Q: What sort of surface does this nanobody cover on its target, an alkylhydroperoxidase AhpD family core domain-containing protein from bacteria? These are the chains to start from, each numbered sequentially from its first residue rather than by an antibody scheme.
Target sequence: MVGVRHFQYSRLKELSNHHEGAFHAFVDFDQKSMKDGAISAKDKELIAVASAHTTGCPYCIDVHTKGAKQQGATKEEVAEAIFVATALKAGSAIAHSVNALNAYDE
Starting nanobody: QVQLVESGGGSVQAGGSLRLSCVASGDTDSINAMGWFRQAPGKEREGVAALMIWINFKYYADSVKGRFTVSLDNAKNTVYLQMNSLKPEDTALYYCAASLLEWPPLFNEKSYDYWGQGTQVTVSA

Folding the sequences together gives this model.
Amino acid sequence: MVGVRHFQYSRLKELSNHHEGAFHAFVDFDQKSMKDGAISAKDKELIAVASAHTTGCPYCIDVHTKGAKQQGATKEEVAEAIFVATALKAGSAIAHSVNALNAYDE
Amino acid sequence: QVQLVESGGGSVQAGGSLRLSCVASGDTDSINAMGWFRQAPGKEREGVAALMIWINFKYYADSVKGRFTVSLDNAKNTVYLQMNSLKPEDTALYYCAASLLEWPPLFNEKSYDYWGQGTQVTVSA
């Protein structure tokens, strides 16, 4: 995971060059979604950290952890966001057991 | 280790134009985004226009969209703010700012690591 930003940004620039309109539309959407609003910018970054852990995106984790720190989030707050994501991912597996048990009994 | 110097401010009549310049020096290769902010007397500082340099993405406040243009001259390490159709409401102290983050929230002041001293823009009716 170390060094992912240095390597990946040159390839993201290449993607942007192949369809600048679509890439810029995504960046614009992202800017509007993440700005301070009913939920503070700090809390949005912590939500993004948790969401990135559930989607498994290491680039998103890097971006939003740095964003959270810059918005004043402590390492403890970041860790709690991670454990919320952990609980939901683990809980998903347990919740799916209903499907397995139903199938077994059919 | 980045210094930013704004210039190009002044007084103009409503409907006029000005171009602000921000010259960056020092470790300019580390800069990934540049922003223009403004502060009118008695108001909070607000984002006006910004540029994510590495993807040439330009972002504008709704109040200036279509009137202001941000651009970069890499050879001169200079970012510009072209301000057209100026209104009295555009009167403010304008600041240039630089971010080391590749994907900053562009209008969040906390995203910017370096700031210029500001240049005054005054638009009379």

A: A mostly helical one, where greasy and aromatic residues sit among charged ones and glutamines. In the starting model, CDR2 lies over the target's Leu12, Lys13, Phe23, His24, Val27 and Asp28. CDR3 reaches Tyr9, Phe26, Asp30, Gln31, Val63, Gln70 and Gln71. Nobody has made or tested any of these binders: the structures and the effects on binding are all computed.

Q: Start with CDR3. If glutamine takes the place of Pro105 and histidine the place of Leu106, is the binder predicted to become less sticky?

A: No, about equally sticky by prediction, so the starting design remains the reference. Pro105 barely touches the target's Gln31 and Glu45. Gln105 packs against Met34 and hydrogen-bonds to its backbone and to Glu45. His106 keeps what Leu106 had, a backbone hydrogen bond to Gln31 and packing on it. Meanwhile Met52 leaves Val27 and Trp54 loses its hold on Lys13, which may offset the new polar contacts.

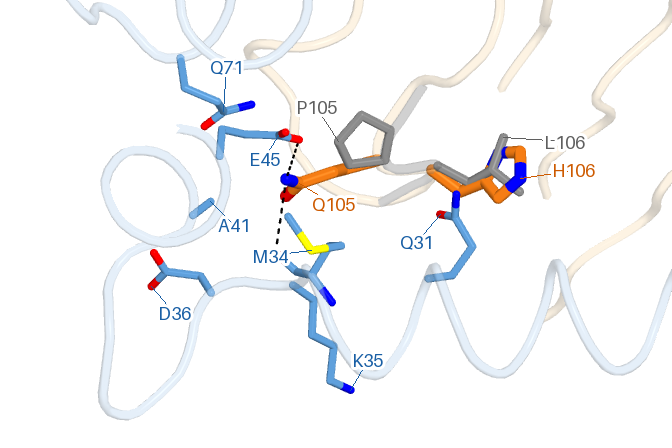
Glutamine in place of Pro105 and histidine in place of Leu106, with new side chains orange, old ones gray, and the target's Gln31, Met34 and Glu45 among the residues in blue. In every panel, a dashed line is a polar contact in that particular model; a bond that most other predictions lack is treated as absent in the text.

Q: Does predicted binding rise with arginine in place of both Met52, in CDR2, and Glu102, in CDR3?

A: No, it is predicted to fall a long way, and the reference stays put. Met52 packs on the target's Val27, while Glu102 forms a salt bridge with Arg5 and rests on Tyr9. The variant has no pose reliable enough to show replacement contacts. One likely problem is charge, since Arg102 would bring a positive group towards Arg5. The two substitutions can't be judged separately.

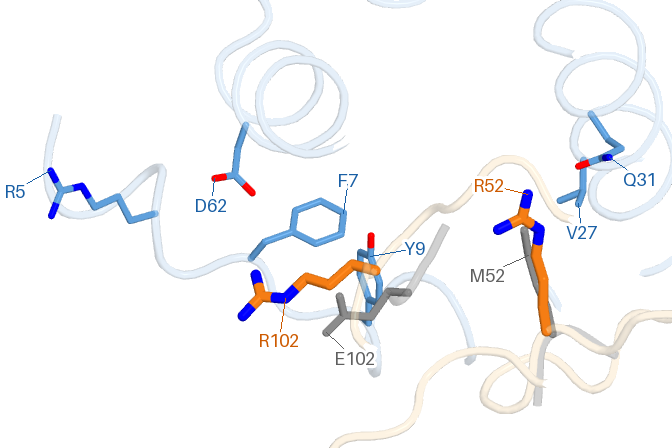
Arginine in place of Met52 and of Glu102, drawn with the target's Arg5, Tyr9 and Val27.

Q: Quick check on two CDR2 substitutions, histidine in place of Met52 and threonine in place of Phe57: predicted gain, loss or wash?

A: Loss, and a large one in the predictions; the reference is unchanged. Phe57 lies against the target's His24, Val27 and Asp28, next to Met52 on Val27. Again the model settles on no trustworthy pose. Threonine is much smaller than phenylalanine and has no ring, so it probably covers this patch poorly, though histidine at 52 may share the blame.

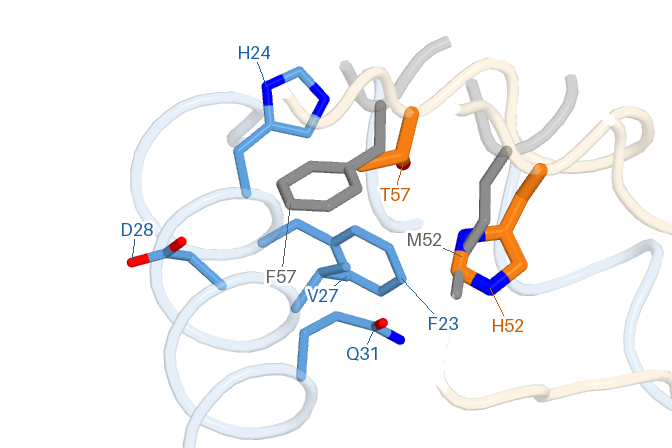
Threonine in place of Phe57 and histidine in place of Met52, drawn with the target's Phe23, His24, Val27 and Asp28.

Q: Hypothetically, would tyrosine in place of Phe57, together with leucine in place of Glu102, make the predicted binding worse or better?

A: Neither, to any clear degree, so the reference carries on. Tyr57 keeps all of Phe57's packing and adds a hydrogen bond to the target's Asp28. Leu102 still packs on Tyr9 but gives up the salt bridge with Arg5. A polar contact gained and a charged one lost may roughly cancel. Small gains also appear at Gln70 and Gln71, from Ser111 and Lys110.

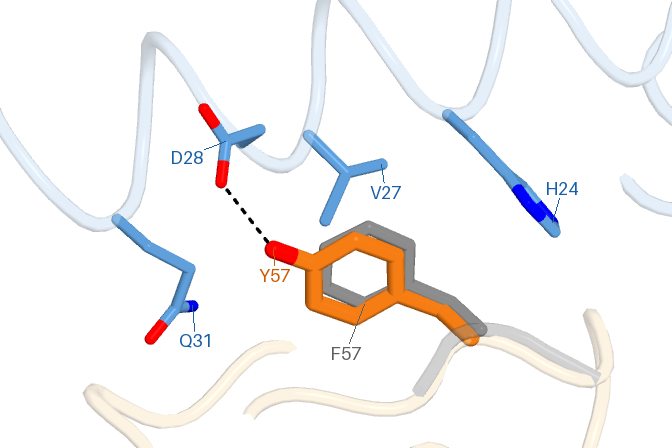
Tyrosine in place of Phe57, drawn with the target's His24, Val27, Asp28 and Gln31.

Q: Do aspartate in place of Leu101 and tryptophan in place of Glu102, both in CDR3, leave predicted binding intact?

A: Yes, and they are predicted to improve it, so this pair becomes the new reference. Trp102 gives up the salt bridge with the target's Arg5 but spreads over Phe7, Tyr9, Leu12 and Val63. Asp101 hydrogen-bonds to Gln70, which Leu101 barely reached. A large aromatic side chain plausibly suits that greasy patch better than a charged one, but the pair came together, so the credit is shared.

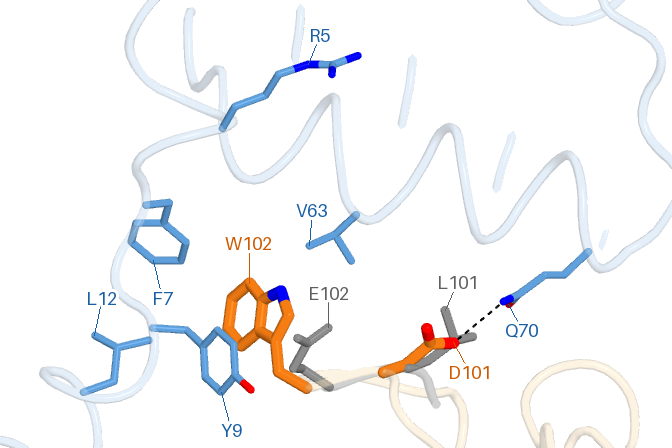
Tryptophan in place of Glu102 and aspartate in place of Leu101, drawn with the target's Arg5, Tyr9, Leu12, Val63 and Gln70.

Q: With histidine in place of Pro105 on that reference, is the binder predicted to become less sticky?

A: No, stickier by prediction, and the histidine is carried forward. Pro105 only grazes the target. His105 packs on Met34 and Glu45 and hydrogen-bonds to Glu45, a polar partner proline's side chain can't engage. Asn108 and Ser111 also gain hydrogen bonds to Gln71 and Gln70, while Trp103 comes off Phe23. As the only substitution in the round, histidine can take the credit.

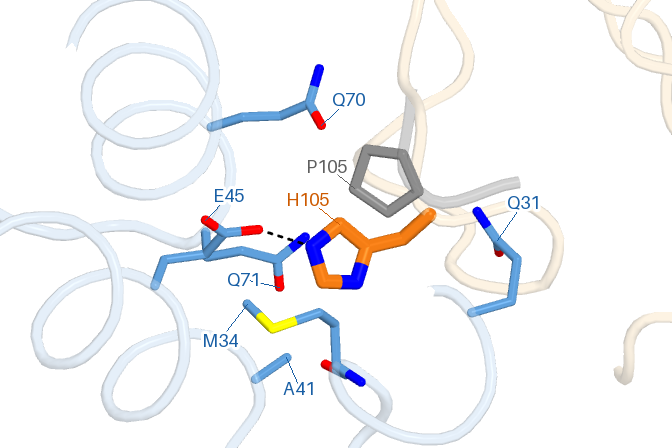
Histidine in place of Pro105, drawn with the target's Met34, Ala41, Glu45 and Gln71.

Q: Does predicted binding rise after alanine in place of Ser111, near the end of CDR3?

A: No, it stays about flat, and the reference keeps its serine. Ser111 hydrogen-bonds to the target's Gln70, whereas Ala111 has no polar group on its side chain and scarcely meets it. Asn108 loses its bond to Gln71 too. Against that, Trp103 packs on Phe23 again and Asn32 reaches Tyr9. The bond to Gln70 seems to be worth little in the model.

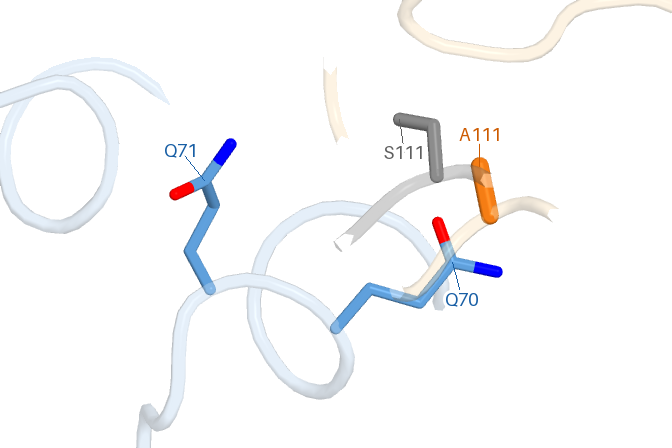
Alanine in place of Ser111, drawn with the target's Gln70 and Gln71.

Q: A quick check on three at once: threonine in place of Ile55, methionine in place of Trp102 and glutamine in place of His105. Predicted gain, loss or wash?

A: Loss, a large one as modelled, so the reference holds. Ile55, in CDR2, packs on the target's Phe23 and makes a backbone hydrogen bond to His24; Thr55 hardly touches anything. Met102 keeps Tyr9 but not Leu12 or Val63. Gln105 keeps Met34 but not Glu45. The whole pose shifts, and Phe57 slides off Val27 and Asp28. Shrinking the greasy contact probably matters, but three substitutions share the result.

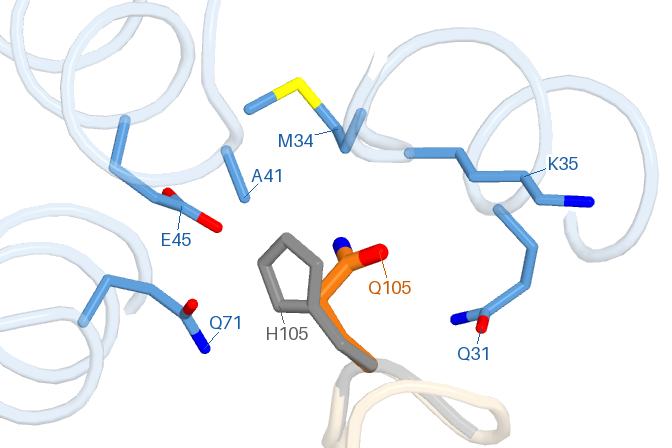
Glutamine in place of His105, drawn with the target's Met34, Ala41, Glu45 and Gln71.

Q: Hypothetically, would phenylalanine in place of Asp29, in CDR1, make predicted binding worse or better?

A: Neither; the two are about level, and the reference keeps Asp29. Neither side chain has a steady contact with the target, which fits the lack of effect. Even a change from a charged residue to a greasy aromatic one counts for little here.

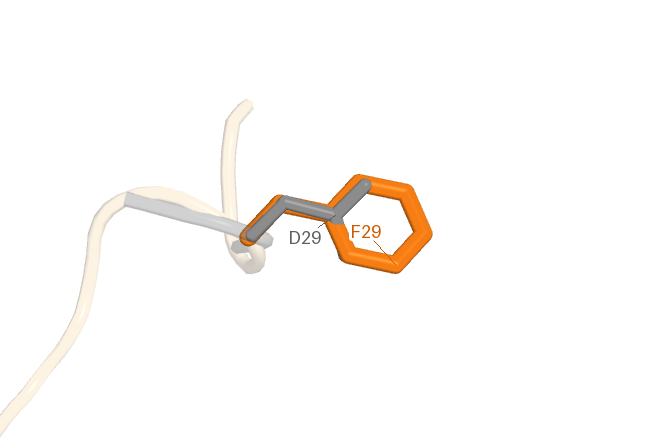
Phenylalanine in place of Asp29, with no target residue close enough to be drawn.

Q: Do three CDR3 substitutions, tyrosine in place of Trp103, serine in place of Asn108 and alanine in place of Ser111, leave predicted binding intact?

A: Yes, and they improve it in the predictions, so all three enter the reference. Tyr103 holds on to the target's Val27 and Asp30, including the hydrogen bond to Asp30, but leaves Phe26 and Val63. Ser108 keeps the bond to Gln71. Ala111 was level by itself on this same reference, so the gain lies with the other two or with the combination. Trp54 now reaches Phe23 and His105 reaches Gln71, yet the contacts don't clearly explain the result.

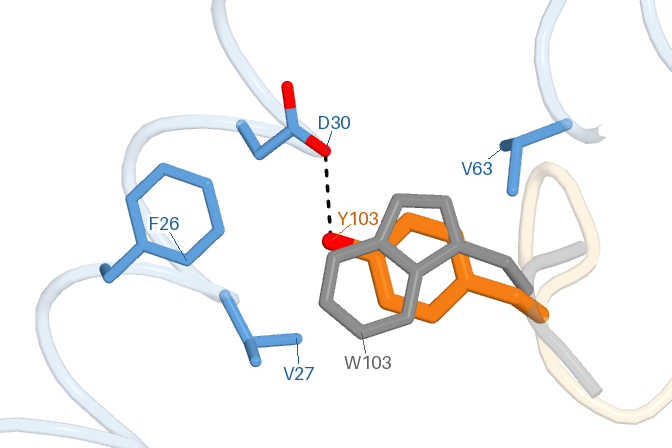
Tyrosine in place of Trp103, drawn with the target's Phe26, Val27, Asp30 and Val63.

Q: With arginine in place of Phe57, histidine in place of Tyr59 and serine in place of Lys110, is the binder predicted to become less sticky?

A: Yes, far less sticky by prediction, and the reference stands. Phe57 covers the target's His24, Val27 and Asp28, and Tyr59, also in CDR2, packs on Gln31 and Lys32. Lys110 packs on Gln71, and its side chain hydrogen-bonds to that residue's backbone. The variant yields no dependable pose. Serine is too short to replace much of the lysine's reach, and two aromatic contacts are disturbed as well, so no single cause stands out.

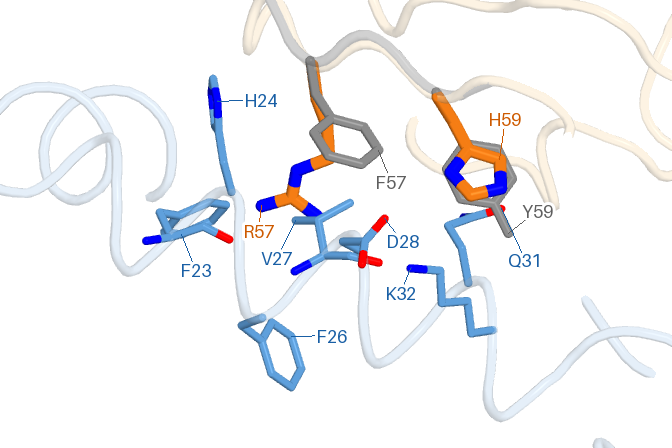
Arginine in place of Phe57 and histidine in place of Tyr59, laid onto the earlier design's pose, with the target's His24, Val27, Asp28, Gln31 and Lys32.

Q: Does predicted binding rise after tyrosine in place of Trp54 and glutamate in place of Tyr59, both in CDR2?

A: No, it falls far in the predictions, and the reference stays. Trp54 packs on the target's Leu12, Lys13 and Phe23. Tyr54 moves to Tyr9, Ser10 and Lys13, with a backbone hydrogen bond to Lys13, but leaves Leu12 and Phe23. Glu59 loses the packing on Gln31 and Lys32 and sits near Asp28, where like charges should repel. Either substitution could be responsible.

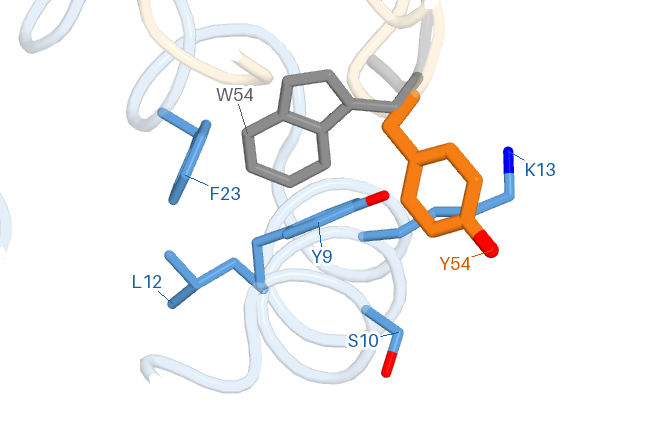
Tyrosine in place of Trp54, drawn with the target's Tyr9, Ser10, Leu12, Lys13 and Phe23.

Q: Quick check on glycine in place of Met52 with phenylalanine in place of Tyr103: predicted gain, loss or wash?

A: Loss, again a large one by prediction, with no change to the reference. Gly52 has no side chain to place on the target's Val27. Phe103 still packs on Val27 and Asp30 but, without tyrosine's hydroxyl, loses the hydrogen bond to Asp30. The pose shifts too: Trp54 comes off Lys13 and Phe23, and Ile55 drops its backbone bond to His24. New hydrogen bonds from Asn56 to Asn17 and Glu20 don't appear to compensate.

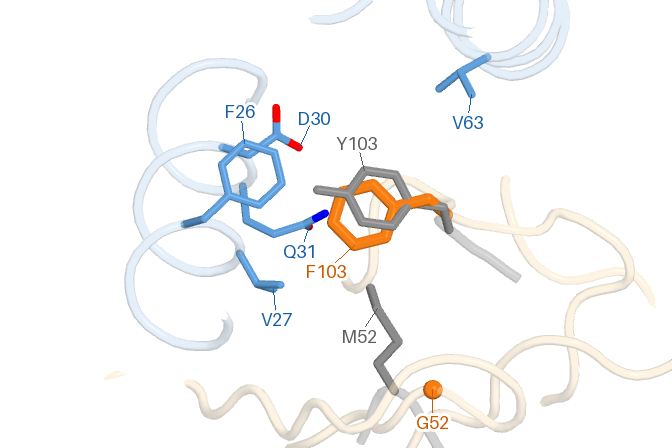
Phenylalanine in place of Tyr103 and glycine in place of Met52, drawn with the target's Val27, Asp30 and Val63.

Q: Hypothetically, would serine in place of Glu109, in CDR3, make predicted binding worse or better?

A: Neither; it comes out about the same, and the reference keeps its glutamate. Residue 109 has no steady contact with the target before or after, so losing a negative charge there seems to cost nothing noticeable. Its neighbours at 108 and 110 do meet the target.

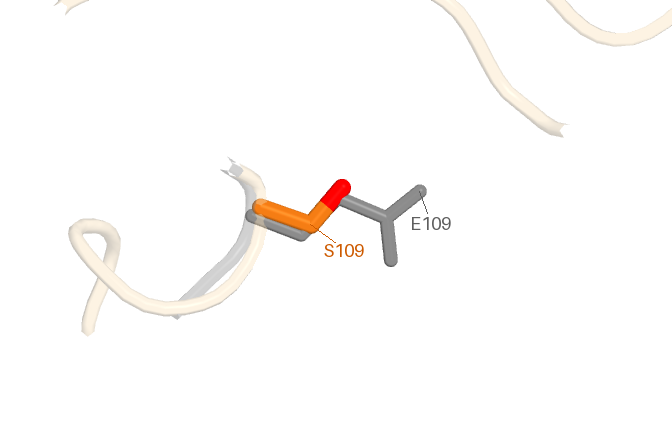
Serine in place of Glu109, with no target residue close enough to be drawn.

Q: Do leucine in place of Asp101 and tryptophan in place of Tyr103 leave predicted binding intact?

A: No, they are predicted to impair it, so the reference is kept. On contacts alone this is a surprise. Leu101 packs on the target's Gln70, which Asp101 barely touches in this reference. Trp103 covers Phe23, Phe26, Val27, Asp30 and Val63 and keeps the hydrogen bond to Asp30. The visible losses are small: Trp54 leaves Phe23 and Tyr59 leaves Lys32. The contacts don't account for the result.

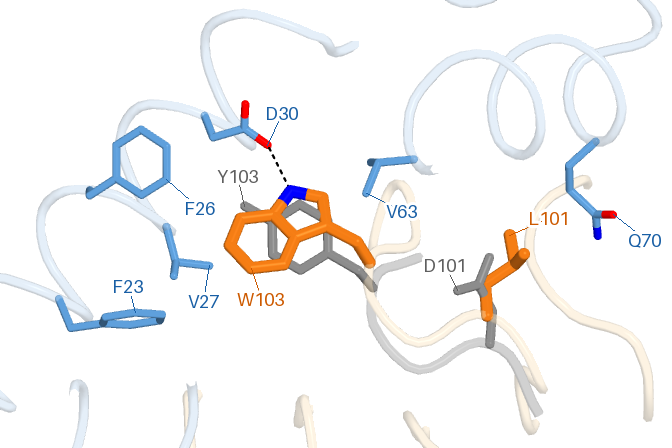
Tryptophan in place of Tyr103 and leucine in place of Asp101, drawn with the target's Phe26, Val27, Asp30, Val63 and Gln70.

Q: With phenylalanine in place of Trp102 and arginine in place of His105, is the binder predicted to become less sticky?

A: Yes, less sticky by prediction, and the reference remains. Phe102 packs on the target's His6 and Tyr9 but gives up Leu12, perhaps because its ring system is smaller. Arg105 keeps only Met34, losing Glu45 and Gln71. Opposite charges might suggest an attraction to Glu45, yet the model shows no salt bridge. The round doesn't say which substitution costs more.

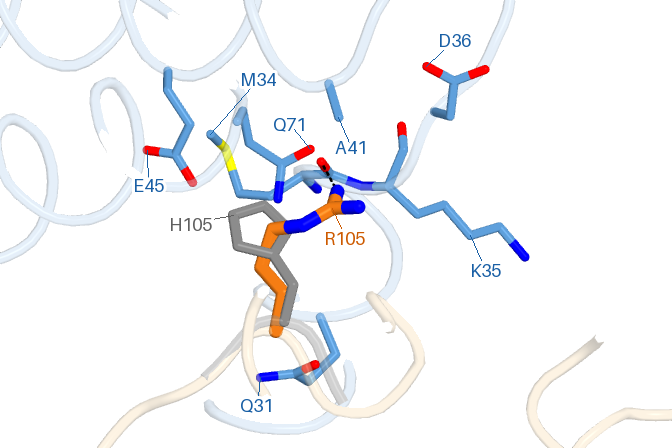
Arginine in place of His105, drawn with the target's Met34, Ala41, Glu45 and Gln71.

Q: Does predicted binding rise after asparagine in place of Leu106, in CDR3?

A: No, it falls far as computed, and the reference keeps its leucine. This substitution stands alone, so the loss is its own. Asn106 still packs on the target's Gln31, and its side chain hydrogen-bonds to that residue's backbone. However, the backbone hydrogen bonds that residues 104 and 106 made to Gln31 are gone, and His105 swings from Met34 to Val63. A polar side chain in leucine's place probably unsettles this stretch of the loop.

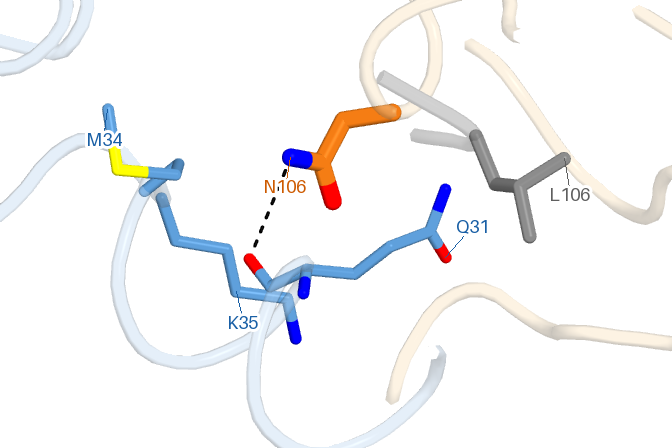
Asparagine in place of Leu106, drawn with the target's Gln31, Met34 and Lys35.

Q: Quick check on threonine in place of Ile55, leucine in place of Tyr59 and leucine in place of Ser108: predicted gain, loss or wash?

A: Loss, a plain one in the predictions, and the reference is untouched. Thr55 does well on paper, keeping the target's Phe23 and the backbone bond to His24 while adding hydrogen bonds to Ser16 and His24. Leu59, though, barely touches Asp28 and Gln31, and Leu108 packs on Gln71 but can't hydrogen-bond to it through its side chain. His105 also loses Met34 and Glu45. The blame can't be divided among the three.

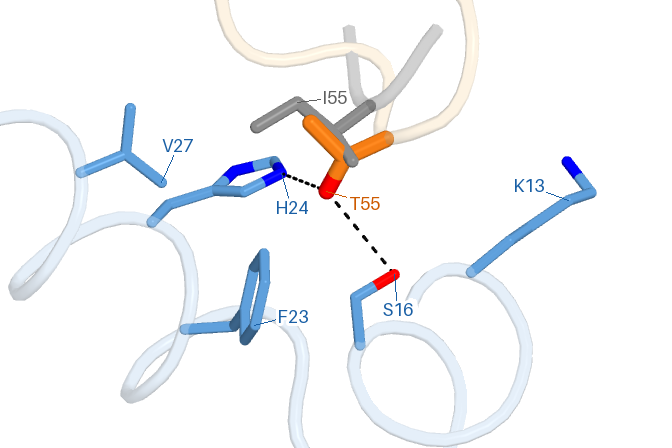
Threonine in place of Ile55, drawn with the target's Ser16, Phe23, His24 and Val27.

Q: Hypothetically, would tyrosine in place of Trp54, arginine in place of Tyr103 and isoleucine in place of Leu106 make predicted binding worse or better?

A: Worse, by a plain margin in the model, so the reference stands. Tyr54 reaches only the target's Tyr9, leaving Leu12, Lys13 and Phe23. Arg103 forms salt bridges with Asp30 and Glu45 and packs on Val63, but leaves Val27. Ile106 keeps every contact Leu106 had. The new charge pairs may not make up for the greasy contact lost, though the three arrived together.

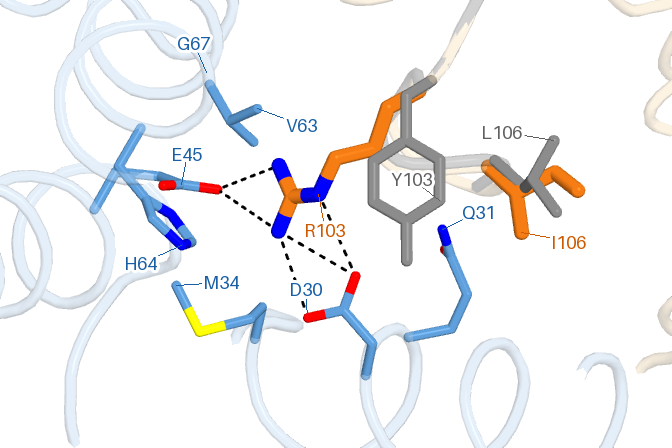
Arginine in place of Tyr103 and isoleucine in place of Leu106, drawn with the target's Asp30, Gln31, Glu45 and Val63.

Q: Which design is the overall best, and how does it compare with the start?

A: It is the reference set by tyrosine at 103, serine at 108 and alanine at 111, which also carries aspartate at 101, tryptophan at 102 and histidine at 105. It is predicted to bind far better than the starting design, with moderate confidence in the modelled interface.
Best design: QVQLVESGGGSVQAGGSLRLSCVASGDTDSINAMGWFRQAPGKEREGVAALMIWINFKYYADSVKGRFTVSLDNAKNTVYLQMNSLKPEDTALYYCAASLDWYPHLFSEKAYDYWGQGTQVTVSA

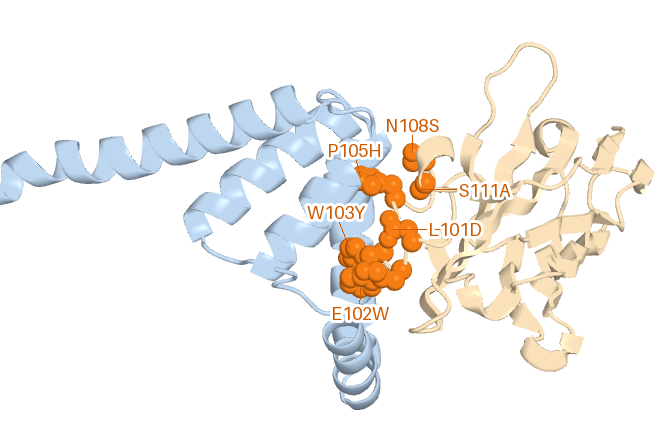
The whole complex of the final design, with the target pale blue, the binder pale orange, and the side chains that differ from the start as orange spheres.

Q: So what does this target want from a binder?

A: In CDR2, the predictions favor a broad greasy and aromatic surface. That means Met52 on the target's Val27, Trp54 over Leu12, Lys13 and Phe23, Ile55 on Phe23, an aromatic residue at 57 over His24, Val27 and Asp28, and Tyr59 on Gln31 and Lys32. Every replacement tried at 52, 54, 55 and 59 sits in a losing round, but always with company, so the cost of each is uncertain. At 57, tyrosine comes out level where threonine and arginine lose.

In CDR3, they favor tryptophan at 102 against Tyr9 and Leu12, and tyrosine at 103, which joins packing on Val27 to a hydrogen bond with Asp30. The clearest single lessons are histidine at 105, which improves on proline and engages Glu45, and leucine rather than asparagine at 106. Histidine at 106 was level in the starting design, so polarity there is not always ruinous. A small polar residue at 108 can bond to Gln71, and Lys110 also holds that residue. Positions 29 and 109 look free to vary, and 111 accepts serine or alanine.

What to avoid, on these predictions, is small or charged side chains where the greasy contacts lie. Arginine loses wherever it appears, at 52, 57, 102, 103 and 105, though never alone, and glutamate at 59 faces Asp28. Nor is a longer list of contacts a promise of better binding: tryptophan at 103 with leucine at 101 touches more of the target and is still predicted to do worse.